# A minibinder against a B30.2/SPRY domain

A tryptophan on a helical stretch of the target dominates this site, with side chains from several binder strands gathered around it. The target is a B30.2/SPRY domain-containing protein from Clupeocephala, and the binder has 83 residues.

Target: SDARGGPAPDGRGSAGTELFFSPSDFSQLQLDENSMHRKLKLSNNNRKVTHVEEEQPYPHHPHRFDDWTYQLLCRNDLSGRCYWEVEWSGEVSISVSYRGIRRKGDSWECRFGMNHHSWSLWCDDTRYSVWHNKRETLLLSPPSGRVAVYVDCPAGSLSFFRVSSDSLIHLYTFNTTFTQPLYAGFTLWRSGLCPL

Starting binder: MKKRVVILLDRRGDKVLFFAWEAEDDNEDNDVTGIIEYKPNYTREQYVKAVVSIAFPNGKFLKILSFRRMGGIYVVKAEIEDE

Predicted complex (target, then binder):
């Protein structure tokens, strides 16, 4: 029978923050390795992203996120109507952004959801919230480890769903006007936040 | 008059970055960012009081309404009173 209870090859995601993409979603989005923060590591044929303690030896690049902005963007612009899913664990954001988002510096303006350039679903083990331009809408839906995104660029519509077994459960829809090409983006925060 | 404020706190080693604004104020020019020192024996309330004194100098901290962790940071709602 199916191996739903069995571990995936990367089934140790409970120990840290990870994203995982199916082959088709990976092919659609095409991660931009030149944007990846040095603490984000690729594995499983580049379809898994993990937040790690040891900086990866990525070369300097003007488009690379740095400092404490543990983010990456995808290379392909989204047009028309796009749909993708991502499995996640730990603490992540699943976002869309204009290309011009700030990449460098210790600034809240680099973070998905904290500026006019980006729209973001923040996910952790307790809940979801959505952010745009520093404004939060807290969602009370219990988290699952898989999120779906649907964007209709001409209509200005961006929708997030959680995926539960055999159904999509709507989380939130942003309605706006997109004035520039959009790109998928992701944040992978360090597990085990340093406490105050 | 009592006001609600939103404060984001992000600890980075020996620093705590903050982003603060009044919940009902749509004027983004009034949003405040900054950095305060991490002090291991400070309480959550002491951190919030420190940020309020910097970000809302004409306001007096009254109480924390919520203090929760989300997205690798702390999202805080607090109440202040105009002086």
């Amino acid at each position: 029978s199916d191996a739903r209870g069995g571990p995936a090859p990367d089934g140790r995601g409970s120990a840290g923050t990870e994203l995982f993409f199916s082959p088709s979603d990976f092919s659609q989005l095409q991660l931009d390795e030149n944007s990846m923060h040095r603490k984000l590591k690729l594995s499983n044929n580049n379809r898994k992203v993990t937040h790690v303690e040891e900086e990866q030896p990525y070369p300097h690049h003007p488009h690379r996120f740095d400092d404490w902005t543990y983010q990456l963007l995808c290379r392909n612009d989204l047009s028309g109507r796009c749909y993708w899913e991502v499995e996640w664990s730990g603490e992540v954001s699943i976002s869309v952004s204009y290309r011009g988002i700030r990449r460098k510096g210790d600034s809240w303006e680099c973070r998905f959801g904290m500026n006019h350039h980006s729209w973001s679903l923040w996910c952790d083990d307790t809940r979801y919230s959505v952010w745009h331009n520093k404004r939060e809408t807290l969602l009370l839906s219990p988290p699952s480890g898989r999120v779906a995104v649907y964007v209709d660029c001409p209509a200005g519509s961006l929708s997030f769903f959680r995926v539960s077994s055999d159904s999509l459960i709507h989380l939130y829809t942003f309605n706006t006007t997109f004035t520039q090409p959009l790109y998928a983006g992701f944040t992978l925060w360090r597990s085990g936040l340093c406490p105050l | 008059m009592k006001k609600r404020v939103v404060i984001l706190l992000d600890r980075r080693g020996d620093k705590v970055l903050f982003f603060a604004w009044e919940a009902e104020d749509d004027n983004e020019d009034n949003d405040v960012t900054g950095i305060i020192e991490y002090k291991p024996n400070y309480t959550r309330e002491q951190y919030v009081k420190a940020v309020v004194s910097i970000a809302f100098p004409n306001g007096k901290f009254l109480k924390i309404l919520s203090f929760r962790r989300m997205g690798g940071i702390y999202v805080v709602k607090a109440e202040i009173e105009d002086e």

Every structure here is predicted, and every statement about binding is inferred from those models rather than measured.

That tryptophan is target W108, initially surrounded by binder L8, D10, F19, T33 and I73. Target K134 and R135 form a basic flank, while the target's terminal L196 meets binder L9, R11, V16 and three tyrosines. Each mutant is built on, and compared with, the best design so far, the incumbent.

## The target's strands

V75Y replaces a valine on binder strand 5 that rests against target W131. Computed binding drops sharply, so valine stays. The tyrosine still meets W131 and hydrogen-bonds to target E136, but binder D10, R68 and M70 each lose some packing, suggesting that the larger ring displaces its neighbours.

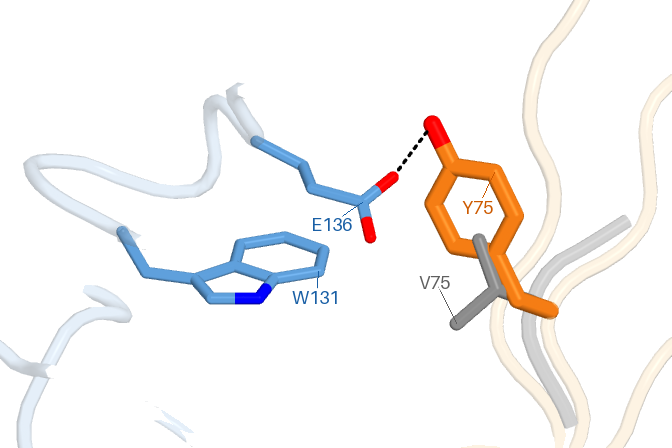
V75Y beside target W131 and E136, with the old side chain gray, the new one orange and target residues blue. Throughout, dashed lines are the polar contacts of just the one model drawn; some don't hold up in repeat predictions, and the text doesn't count them.

D26L and R69Q come together: binder D26 grazes target R135, while binder R69 forms a salt bridge with target E91 and leans on L193. The pair is predicted to impair binding and is dropped. L26 finds no stable partner, and Q69 only brushes target G192. The lost salt bridge is the likeliest cause, though neither mutation is tested alone.

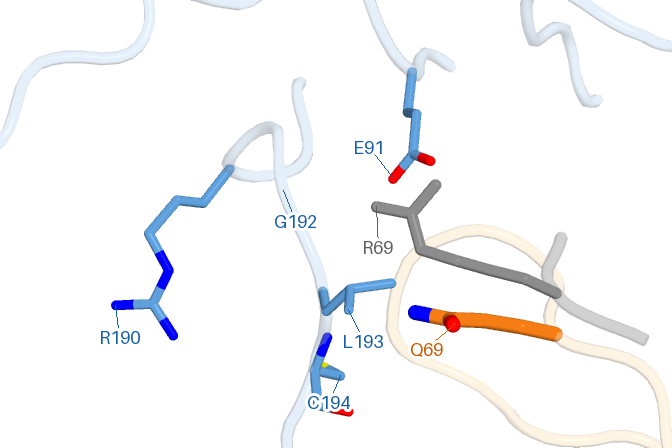
R69Q with target E91, G192 and L193.

## Around W108 and its charged flanks

L17K puts a charge on binder strand 2, where leucine lightly contacts target D106 and W108. Computed binding is about level, and the incumbent stands. The lysine forms salt bridges with target D67 and D106 and lies against W68; perhaps these only repay the cost of stripping water from the charges.

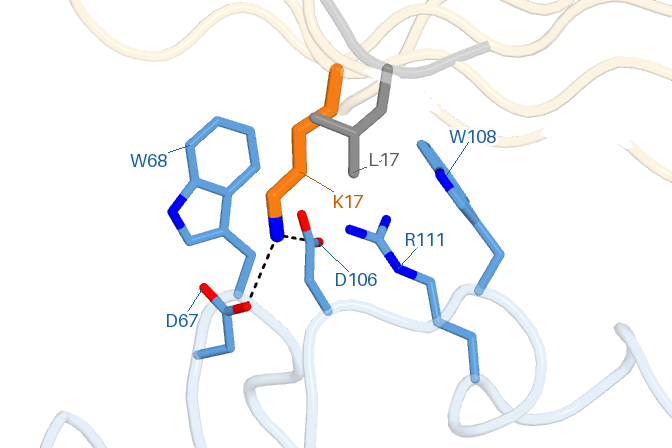
L17K among target D67, W68, D106 and W108.

The next mutant combines E28P, at a loop glutamate that hydrogen-bonds to target H116, with T33E, at a strand 3 threonine resting on target W108. The result is a predicted gain, and both are carried forward. Neither new residue makes much contact. However, binder K15 now pairs with target D106, binder L17 settles onto W108, and binder D31 moves its salt bridge from target K134 to R135. The benefit may be indirect and cannot be assigned to either mutation.

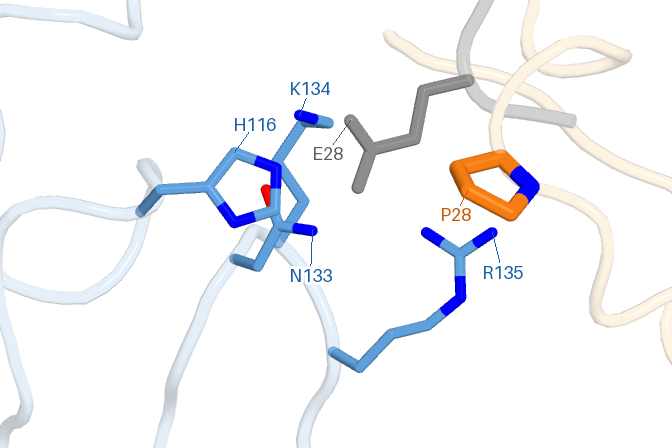
E28P near target H116, N133, K134 and R135.

## The binder's helix and the target's tail

V51I enlarges a helix residue with no lasting target contact. It is predicted to be harmless but brings no advantage, so it is not kept. Isoleucine likewise stays clear of the target.

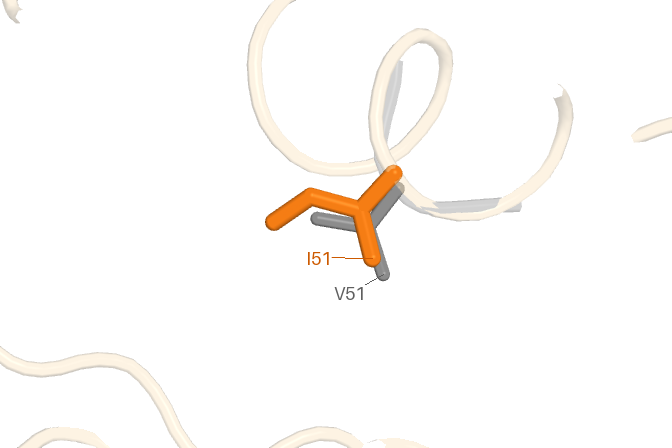
V51I, with no target residue near enough to draw.

On the same helix, R44I replaces an arginine that just reaches target L196. Computed binding goes down, and arginine stays. Isoleucine sits against L196, so the contacts do not explain the loss.

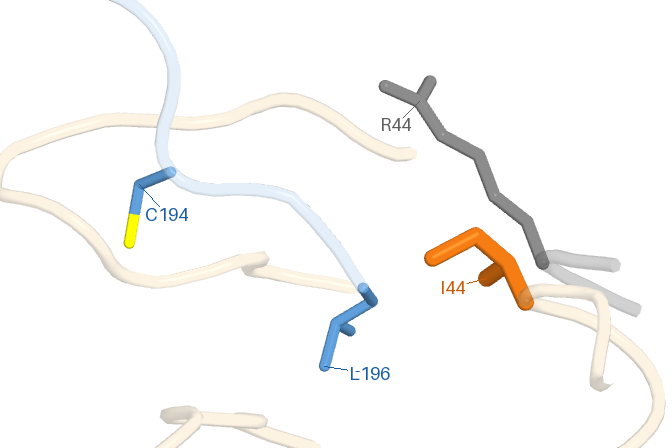
R44I with target C194 and L196.

## The binder's sheet and loops

F18Y adds a hydroxyl to a strand 2 residue that skims target W108. Predicted binding hardly moves, and the incumbent remains. Y18 hydrogen-bonds to W108 through its backbone, which needs no tyrosine: the same bond appears in other mutants that retain phenylalanine.

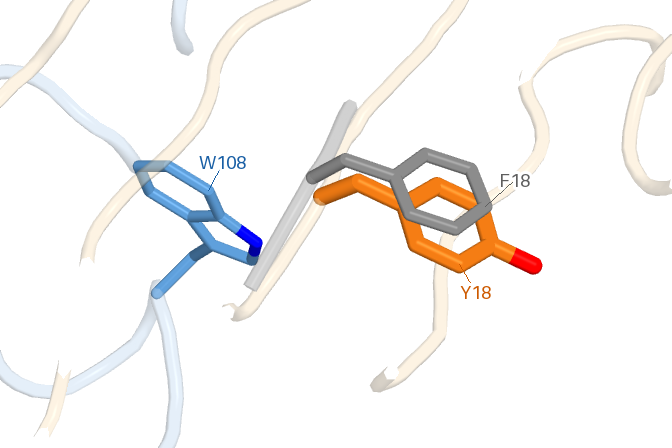
F18Y beside target W108.

K15Y and P28S replace the strand 2 lysine paired with target D106 and the loop proline grazing target R135. Together they give a predicted loss and are discarded. Y15 hydrogen-bonds to D106, S28 scarcely reaches target K134, and binder D31 loses its bridge to R135. Weaker charge pairing is plausible, but either mutation could be responsible.

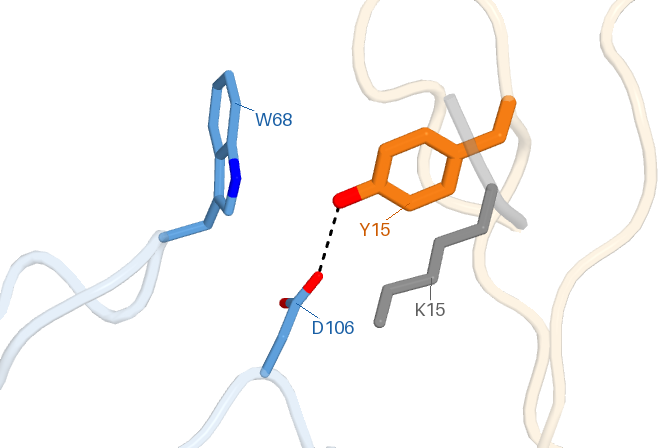
K15Y with target W68 and D106.

M70H alters a strand 4 methionine lying across target W122, C123, D124, R127 and Y128. The change is predicted to be harmful, so methionine stays. Histidine keeps much of that packing and adds hydrogen bonds to target D124 and S129. A flexible, nonpolar chain may suit this surface better than a rigid polar ring.

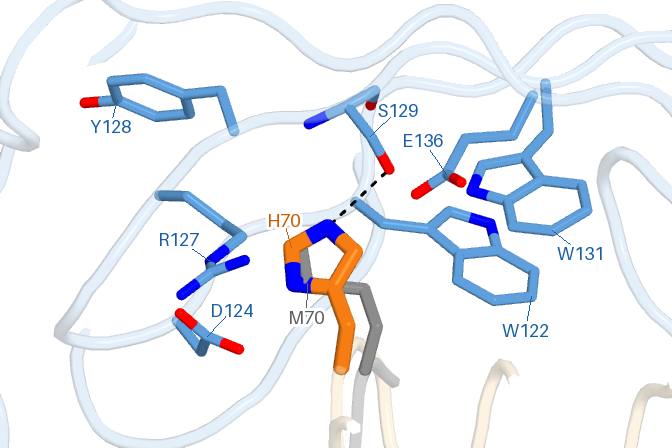
M70H among target W122, D124, R127, Y128 and S129.

D25H changes a loop aspartate in marginal contact with target R135. Computed binding is essentially unchanged, and the mutation is left behind. Histidine has no steady partner, while neighbouring binder D26 forms a salt bridge with R135, possibly compensating.

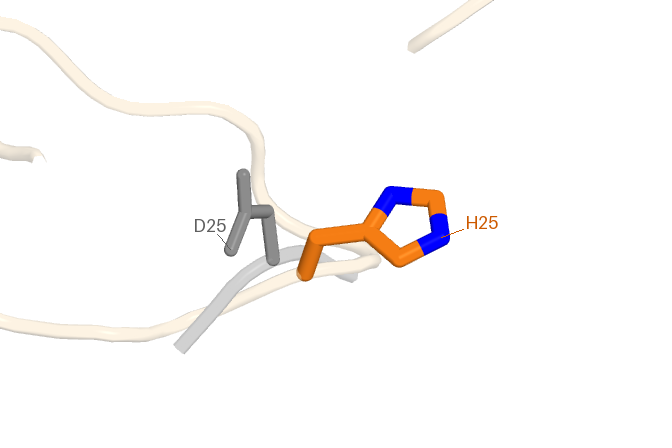
D25H, with no target residue close enough to show.

L17I revisits the leucine that now rests on both target D106 and W108. It is predicted to impair binding, and leucine is retained. Isoleucine holds only W108; branching nearer the backbone probably limits its reach toward D106.

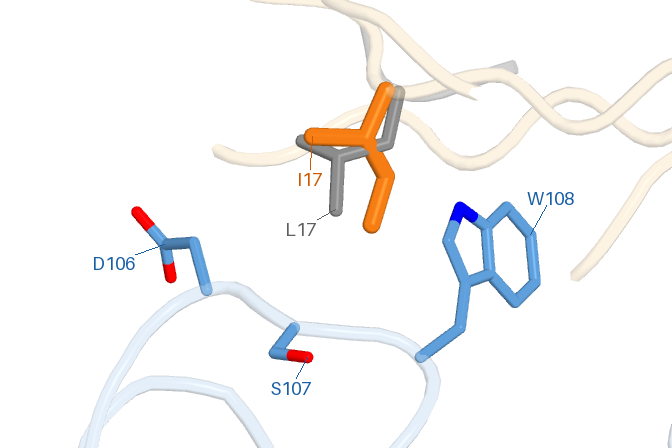
L17I with target D106, S107 and W108.

Y38S shortens a loop tyrosine that lies against target L196. Computed binding falls, so tyrosine stays. Serine makes no stable contact, and although binder F67 now meets L196, it apparently cannot make up for the missing ring.

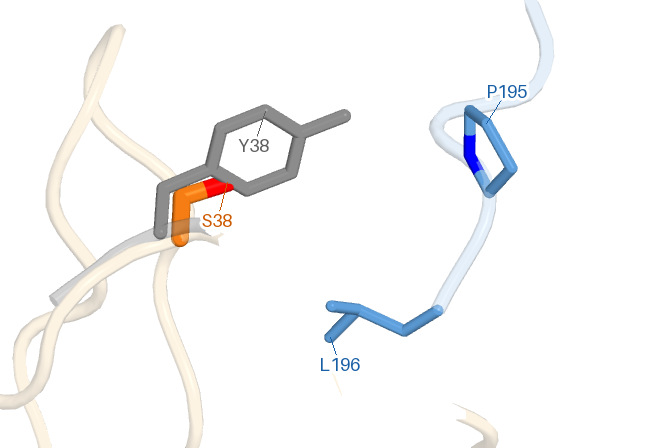
Y38S near target P195 and L196.

## Between W108, R111 and the basic flank

W21F trims a strand 2 tryptophan resting on target R135. This is predicted to improve binding, and the mutant becomes the incumbent. Phenylalanine keeps the R135 contact, while binder R12 gains hydrogen bonds to target T69 and the G105 backbone. Binder M70 gives up target C123, D124 and R127. Such scattered changes suggest that the smaller ring lets the binder seat differently.

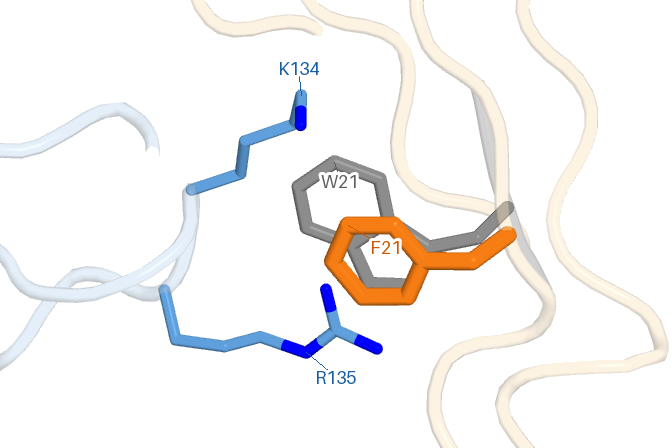
W21F beside target K134 and R135.

Nearby, F19A removes a ring that contacts target W108 and K134. Computed binding goes up, and alanine is carried forward. It still touches both residues, and binder F21 now reaches target K134, binder P28 meets target N133, and the binder's D25 backbone hydrogen-bonds to target R135. Less bulk probably lets this flank draw closer.

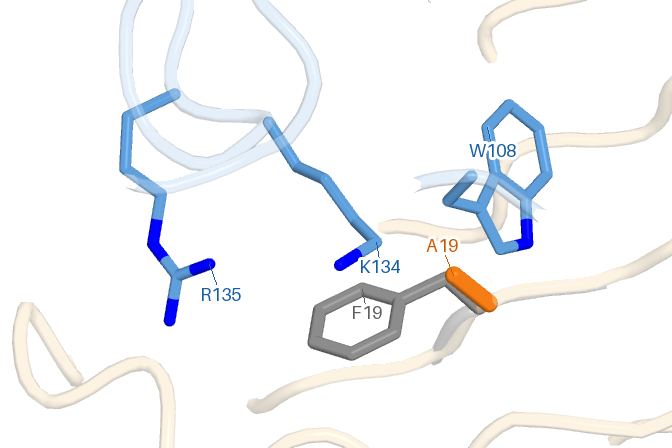
F19A with target W108, K134 and R135.

L8H replaces a strand 1 leucine nestled among target W108, W131 and K134. The predicted effect is neutral, and leucine stays. Histidine preserves those contacts and hydrogen-bonds to the K134 backbone, perhaps just offsetting the cost of burying a polar group.

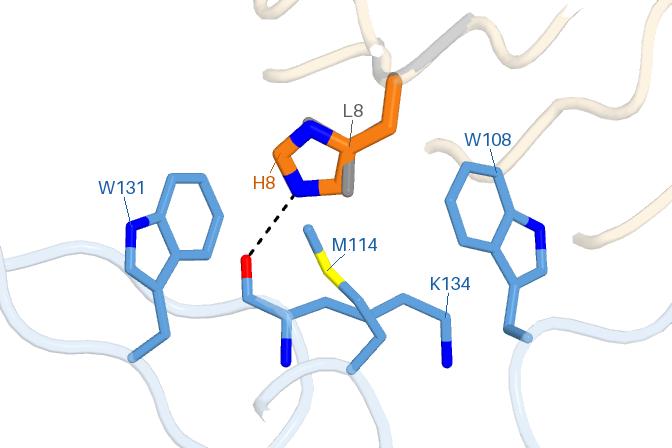
L8H among target W108, M114, W131 and K134.

D10N neutralizes a strand 1 aspartate that touches target W108 and pairs with R111; its companion, G72D, charges a loop glycine grazing target W189. Computed binding holds about steady, and neither is adopted. N10 keeps W108, while D72 takes over the R111 salt bridge and hydrogen-bonds to W189. The two mutations may cancel by moving the same charge pairing elsewhere.

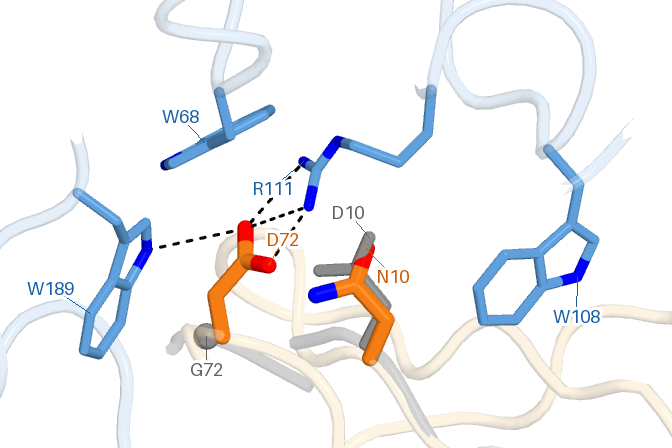
G72D and D10N with target W68, W108, R111 and W189.

## The whole interface

The best design carries F19A, W21F, E28P and T33E. It is predicted to bind far better than the start, with a confidently modelled interface.

Final binder: MKKRVVILLDRRGDKVLFAAFEAEDDNPDNDVEGIIEYKPNYTREQYVKAVVSIAFPNGKFLKILSFRRMGGIYVVKAEIEDE

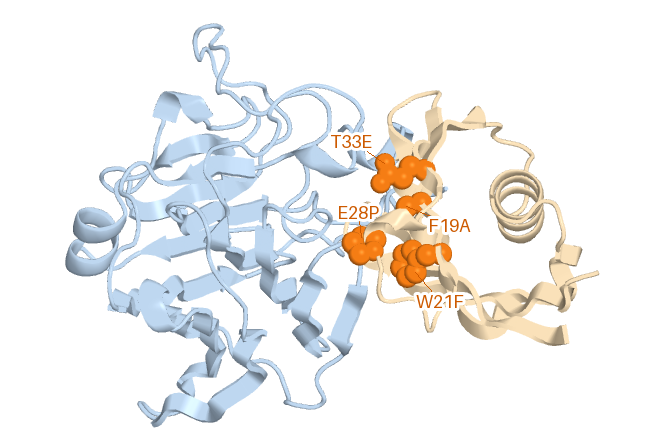
The final complex, with the target pale blue, the binder pale orange and side chains that differ from the start as orange spheres.

The predictions favor a largely nonpolar seat for target W108, built from binder L8, L17, A19 and I73. Toward target K134 and R135 they prefer reduced bulk: alanine at binder position 19 and phenylalanine at 21. Flexible binder M70 and compact V75 suit the patch around target W122 and W131, while binder L9, Y47 and Y74 cover target L196.

Around this core, the favored model pairs binder D10 with target R111, binder R12 and K15 with target D106, binder D31 and E33 with the basic flank, and binder R68 and R69 with target E136 and E91, respectively.

On the binder, the predictions argue against tyrosine at 75, histidine at 70, isoleucine at 17 or 44, and serine at 38. Less certainly, they disfavor removing the charges at 15 and 69. An extra hydrogen bond or salt bridge often brings no predicted gain here; close fit appears to count for more.